Biochemist: What is the starting design, and how does it sit?

Structural biologist: It is a nanobody against a bacterial PIN domain protein.

Biochemist: The target reads: MILIDSCGWLEFLADGPLAEDFAPYFKKPEEILTPAIVIYEVTKKIWQEQGKEKALLIAAQMQQTKIVPLDINLALGAAEVAIRYGLPMADAIIYATGSAFGCRVVTSDQHFKDLPGVIYFAK

The nanobody reads: QVQLQESGGGLVQAGGSLRLSCAVSGSIFIFYNMGWYRQAPGKQREFVASIKFLGSTDYRDSVKGRFTISRDNAKNTVYLQMNSLKPEDTAVYYCNARLSRGSSPGSENNYWGQGTQVTVSS

Structure prediction before any mutation:
């Protein structure tokens, strides 16, 4: 199981400069773990740029991956990693979710760059 | 595994129109850039058109203005509308699904249908 960060989804779906770097991680959608906050971030961005209908279609298709909601245990873990690594709230929730499920986080967000368990692609 | 099923080929007179369809199953459709390729007897398979999930399209120069690729992401289907057909458009048309633009046709990141014959008579 791997966790693809919101930036990875957006790069891949928009065929951005890093799309080919992220593409291998989309080969087996059954092996993708997706925190619900990643659906929020992807849906919001696509809605702003492409409209509601396309955003909701993408969100529905993302639900074919393993969806993980934020629960109390993950929220407490997120608070711990936020303090330890100085992460913003969304990044801390994503990282804590990946850690709790033994997943590597695949991202281009520099906040994750040097953290253990991260596959990082520089813009 | 991704499975692709083409339909809509046939015999048509020059100047006529055909619409090809490709039904996609076995994976998440929005992950794939979709395309059409064609192969005439004795020639190599050649690119015709492609469409990304967010709607960006690309065309072989010889079909621009005559062919239109589209996708219906709710129905997991790709279409090729072929207008003003010429005898030189005669070929087997193949649907293609790719995760990466850099992948060669026939690589493990590419999936192909069995093809549908298009024949344009003069």
């Amino acid at each position: 199981m791997i966790l693809i960060d919101s930036c990875g989804w957006l790069e891949f779906l928009a065929d951005g400069p890093l799309a080919e770097d992220f593409a291998p991680y989309f080969k087996k959608p059954e092996e993708i773990l997706t925190p619900a906050i990643v659906i929020y971030e992807v849906t919001k961005k696509i809605w702003q740029e492409q409209g509601k209908e396309k955003a909701l279609l993408i969100a529905a298709q993302m639900q074919q991956t393993k969806i993980v909601p934020l629960d109390i245990n993950l929220a407490l873990g997120a608070a711990e990693v936020a303090i330890r690594y100085g992460l913003p709230m969304a990044d801390a929730i994503i990282y804590a979710t990946g850690s709790a499920f033994g997943c590597r986080v695949v991202t281009s967000d520099q906040h994750f760059k040097d953290l253990p368990g991260v596959i990082y692609f520089a813009k | 595994q991704v499975q692709l099923q083409e339909s809509g080929g046939g015999l048509v007179q020059a100047g006529g129109s055909l619409r090809l369809s490709c039904a996609v199953s076995g994976s998440i459709f929005i992950f794939y850039n979709m395309g059409w390729y064609r192969q005439a007897p004795g020639k190599q398979r050649e690119f015709v058109a492609s469409i990304k999930f967010l709607g960006s399209t690309d065309y072989r120069d010889s079909v621009k203005g005559r062919f239109t690729i589209s996708r219906d992401n709710a129905k997991n289907t790709v279409y090729l509308q072929m207008n003003s057909l010429k005898p030189e458009d005669t070929a087997v048309y193949y649907c293609n699904a790719r995760l990466s633009r850099g992948s060669s046709p026939g690589s493990e990141n590419n999936y192909w249908g069995q093809g549908t014959q298009v024949t344009v008579s003069s």

Structural biologist: Numbering runs sequentially along each chain. The binder's CDR1 lays I28, I30 and F31 on a largely hydrophobic target patch including W9, F12, L13, F26 and P29. CDR2 meets target A14, D15 and I58, while CDR3 reaches F12, D15, E20 and K27. All structures and binding effects here are computed and would need experiments to confirm them.

Biochemist: What does I28T do in the first trial?

Structural biologist: It is predicted to diminish binding. Isoleucine rests against target P29, Q61 and Q64, whereas the threonine variant has no reliable pose. A smaller, polar side chain may cover that surface poorly.

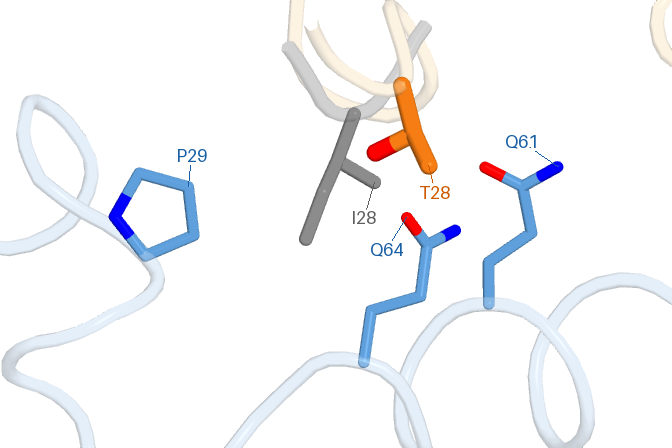
I28T overlaid on the earlier pose near target P29, Q61 and Q64, with the old side chain gray, the new orange and target residues blue. Each close-up shows one of several predicted models, with close polar atoms joined by dashes; the description keeps to bonds found in a majority of the models.

Biochemist: And I28V+F31T?

Structural biologist: The pair is predicted to destabilize the complex. Its pose is also uncertain. Removing the ring that lies against target W9, F12 and F26 could be costly, but neither replacement is isolated.

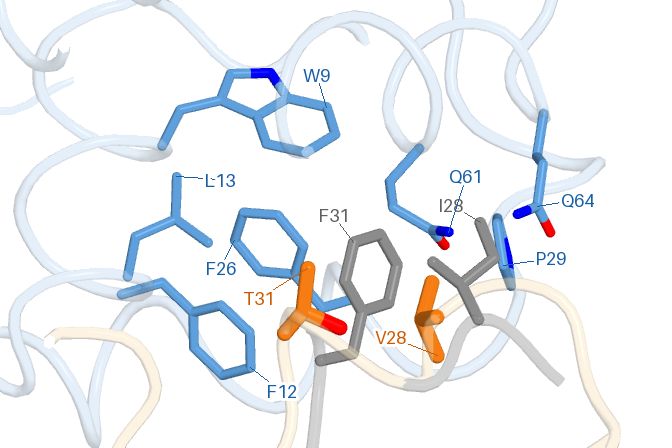
I28V+F31T near target W9, F12, F26 and P29.

Biochemist: What about L54Q in CDR2?

Structural biologist: Predicted binding is essentially unchanged. Leucine leans on target A14, while glutamine only grazes that area, suggesting this contact contributes little here. The starting design remains the reference.

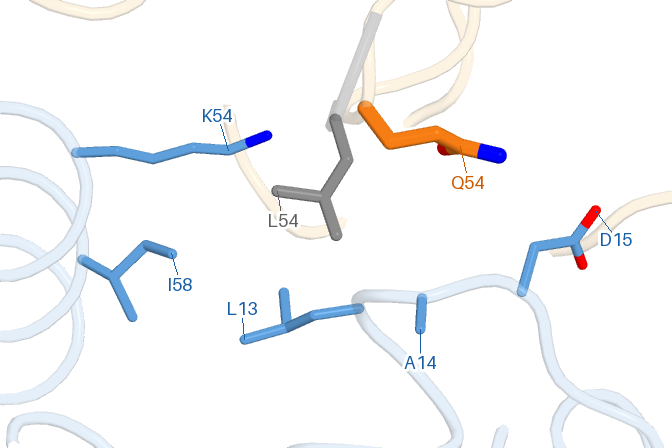
L54Q beside target L13, A14 and D15.

Biochemist: Next door, F53G?

Structural biologist: This is predicted to boost binding, and becomes the reference. The ring's contact with target I58 mostly vanishes, but binder L54 now meets I58, and the backbones of binder F29 and I30 hydrogen-bond to target Q61. Glycine may let the loops settle better.

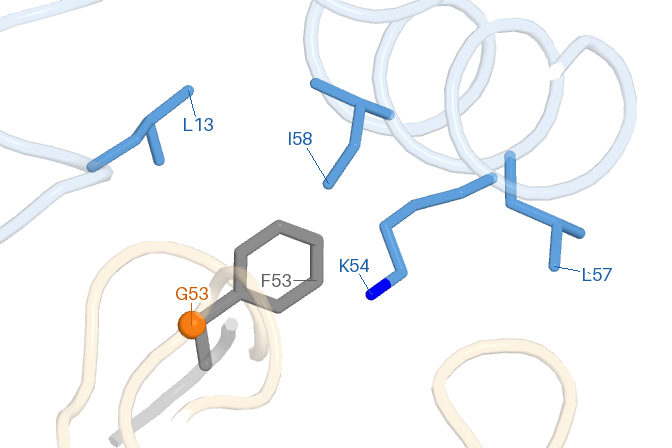
F53G near target L13, L57 and I58.

Biochemist: How does K52A+L99M fare?

Structural biologist: It is predicted to stabilize the complex and is carried forward. Alanine surrenders a salt bridge to target D15, while flexible methionine adds target F26 to leucine's contacts with F12 and K27. Binder G53 and L54 gain backbone hydrogen bonds to target L13's backbone. Either replacement could be responsible.

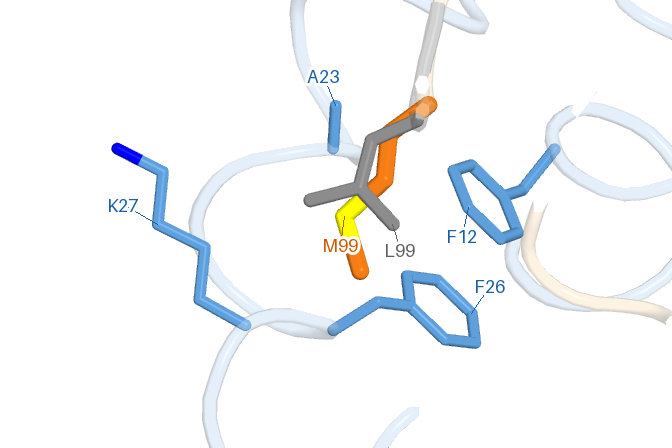
L99M among target F12, A23, F26 and K27.

Biochemist: Back in CDR1, F29W+F31S?

Structural biologist: Together they are predicted to diminish binding sharply. Tryptophan takes over much of binder F31's patch, including target W9, F26 and P29, and serine hydrogen-bonds to target Q61. However, neither covers target F12, and binder I28 loses contacts, which may outweigh the gains.

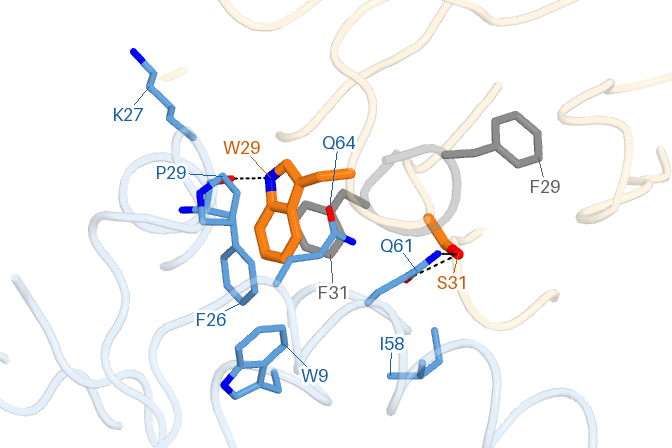
F29W+F31S near target W9, F26 and Q61, with the old binder overlaid on the new pose.

Biochemist: What happens with L54V+S103D?

Structural biologist: The pair is predicted to boost binding, giving a new reference. Valine loses target I46 and K54 but keeps L13, A14 and I58, along with the backbone bond to L13. Serine merely brushes target E20, whereas aspartate forms a salt bridge with target K27. That charge pairing may help, though it isn't tested alone.

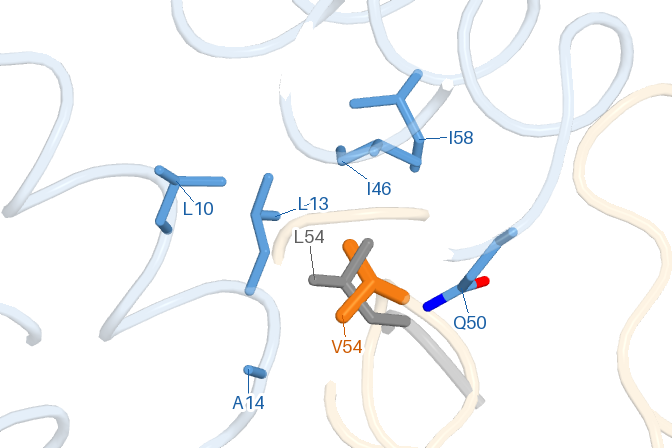
L54V near target L13, A14, I46 and I58.

Biochemist: And I30V+N109R?

Structural biologist: This trial is predicted to destabilize the complex. The shorter valine no longer reaches target I58, and arginine puts positive charge beside target K27, where asparagine is neutral. Lost packing and repulsion are both plausible causes.

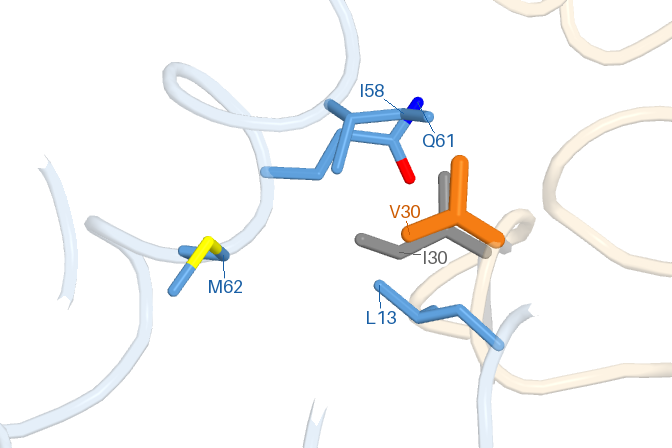
I30V near target L13, I58 and Q61.

Biochemist: What comes of Y32P+G53W+R101K?

Structural biologist: The trio is predicted to stabilize the complex, and becomes the reference in a shifted pose. Proline meets target F12, where tyrosine has no lasting contact. Tryptophan keeps glycine's backbone bond and spreads across target L13, K54, L57 and I58. Lysine touches target D15 but loses arginine's salt bridges to D15 and E20. Binder F29 now lies against target W9, F26 and P29, so broader hydrophobic burial may explain the shared gain.

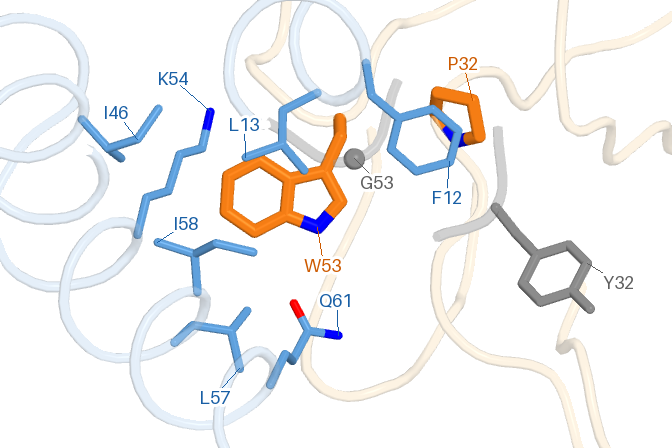
Y32P+G53W near target F12, L13, K54, L57 and I58.

Biochemist: How about F29I+I30L?

Structural biologist: They are predicted to diminish binding greatly. Binder position 29 loses target F26, position 30 loses target Q61, and binder W53 loses its backbone bond to target L13. Both replacements are hydrophobic, so shape seems to matter too.

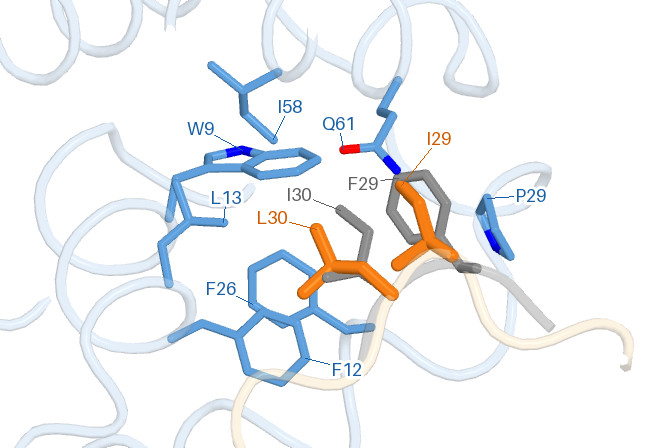
F29I+I30L near target W9, F12, F26 and Q61.

Biochemist: And P32M+E108A?

Structural biologist: This is predicted to destabilize the complex severely. No dependable pose emerges. It removes both a rigid proline against target F12 and a glutamate paired with target K27, so the cause is unresolved.

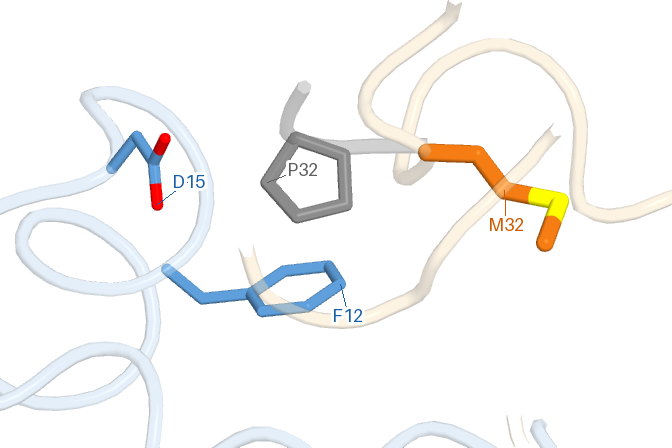
P32M near target F12 and D15.

Biochemist: Does V54I change anything?

Structural biologist: It is predicted to leave binding about level, so valine stays. Both pack against target L13, A14 and Q50 and make the same backbone bonds. The extra carbon apparently adds little.

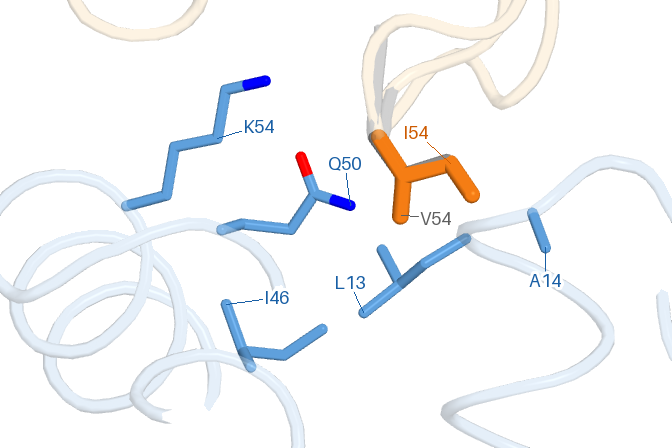
V54I beside target L13, A14 and Q50.

Biochemist: What about F29S+I30F+S100G?

Structural biologist: The combination is predicted to diminish binding heavily. Serine trades the ring's broad packing for a hydrogen bond to target Q64. The new phenylalanine reaches target W9 and keeps F12 but leaves L13 and Q61, while glycine scarcely touches target E20. A ring one position along may be a poor substitute.

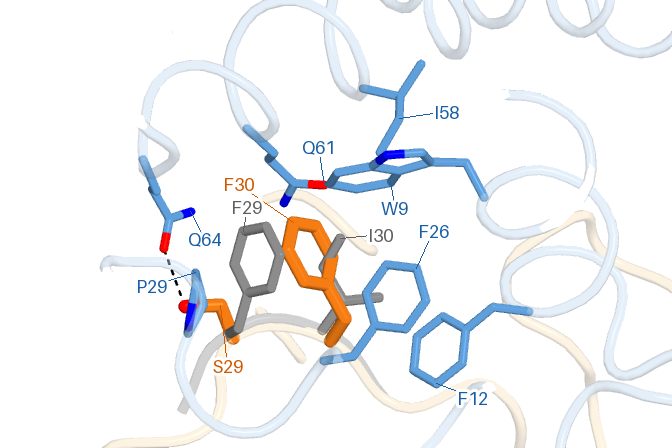
F29S+I30F near target W9, F12, Q61 and Q64.

Biochemist: And W53F alone?

Structural biologist: It is predicted to destabilize the complex strongly. Phenylalanine still meets target K54, L57 and I58, but loses both the packing and the backbone bond with L13. Binder F29 also leaves target Q61 and Q64. Since glycine also outperforms phenylalanine, size alone cannot explain this. Glycine and tryptophan may both permit a backbone placement that phenylalanine disfavors.

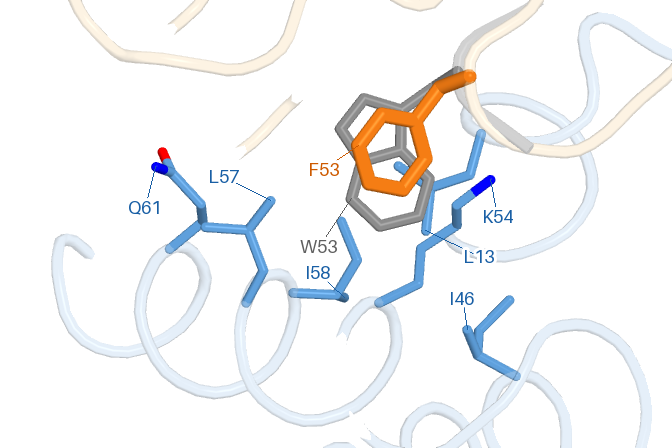
W53F near target L13, K54, L57 and I58.

Biochemist: What does G102S do in CDR3?

Structural biologist: It is predicted to boost binding and is kept. Both residues only skim target E20, so direct contact doesn't explain it. Binder K101 gains packing and a backbone hydrogen bond with E20, while binder S100 loses E20 and binder E108 loses its salt bridge to target K27. Serine may act by reshaping the loop.

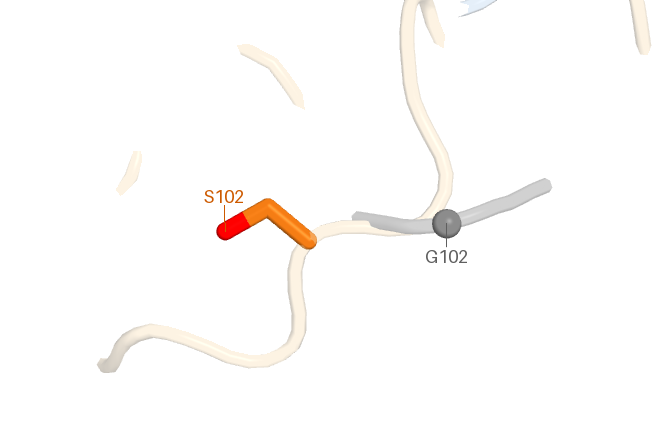
G102S with the old binder overlaid on the new pose and no target residue near enough to draw.

Biochemist: And F29A+G55Q?

Structural biologist: The pair is predicted to diminish binding markedly. Alanine keeps none of the ring's contacts with target W9, P29, Q61 and Q64. Glutamine packs against target K54, which glycine hardly reaches, but binder V54 loses its backbone bond there. The vacated hydrophobic patch is a likely cause, though not isolated.

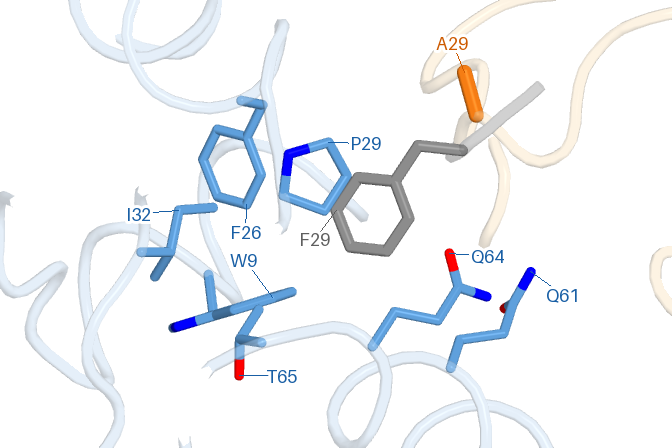
F29A near target W9, P29, Q61 and Q64.

Biochemist: Which design comes out best overall?

Structural biologist: The reference from the G102S trial, which has a confidently modelled interface and is predicted to bind far better than the start. It carries Y32P+K52A+F53W+L54V+L99M+R101K+G102S+S103D.

Its sequence is: QVQLQESGGGLVQAGGSLRLSCAVSGSIFIFPNMGWYRQAPGKQREFVASIAWVGSTDYRDSVKGRFTISRDNAKNTVYLQMNSLKPEDTAVYYCNARMSKSDSPGSENNYWGQGTQVTVSS

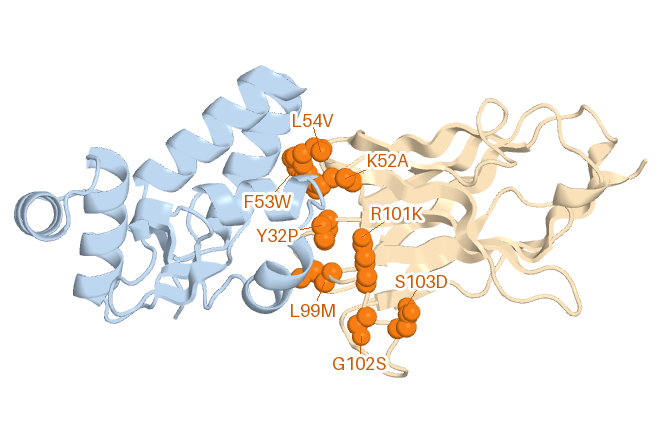
The final complex, with the target pale blue, the binder pale orange and side chains differing from the start as orange spheres.

Biochemist: So what does this target want from a binder?

Structural biologist: The predictions favor well-shaped hydrophobic cover. In CDR1, that means F29 against target W9 and P29, I30 against target F12 and L13, and P32 against target F12. In CDR2, W53 spans target L13, K54, L57 and I58, with valine or isoleucine beside it at 54, and both positions bond to L13's backbone. In CDR3, M99 lies against target F12, F26 and K27.

Polar partners complete the modelled interface: binder N33 and R98 for target D15, R98 and K101's backbone for target E20, and neutral N109 for target K27, with serine favored over glycine at 102.

The predictions argue against phenylalanine at binder position 53. More tentatively, because those replacements come in combinations, they also disfavor shrinking or rearranging CDR1's hydrophobic side chains and placing positive charge beside target K27.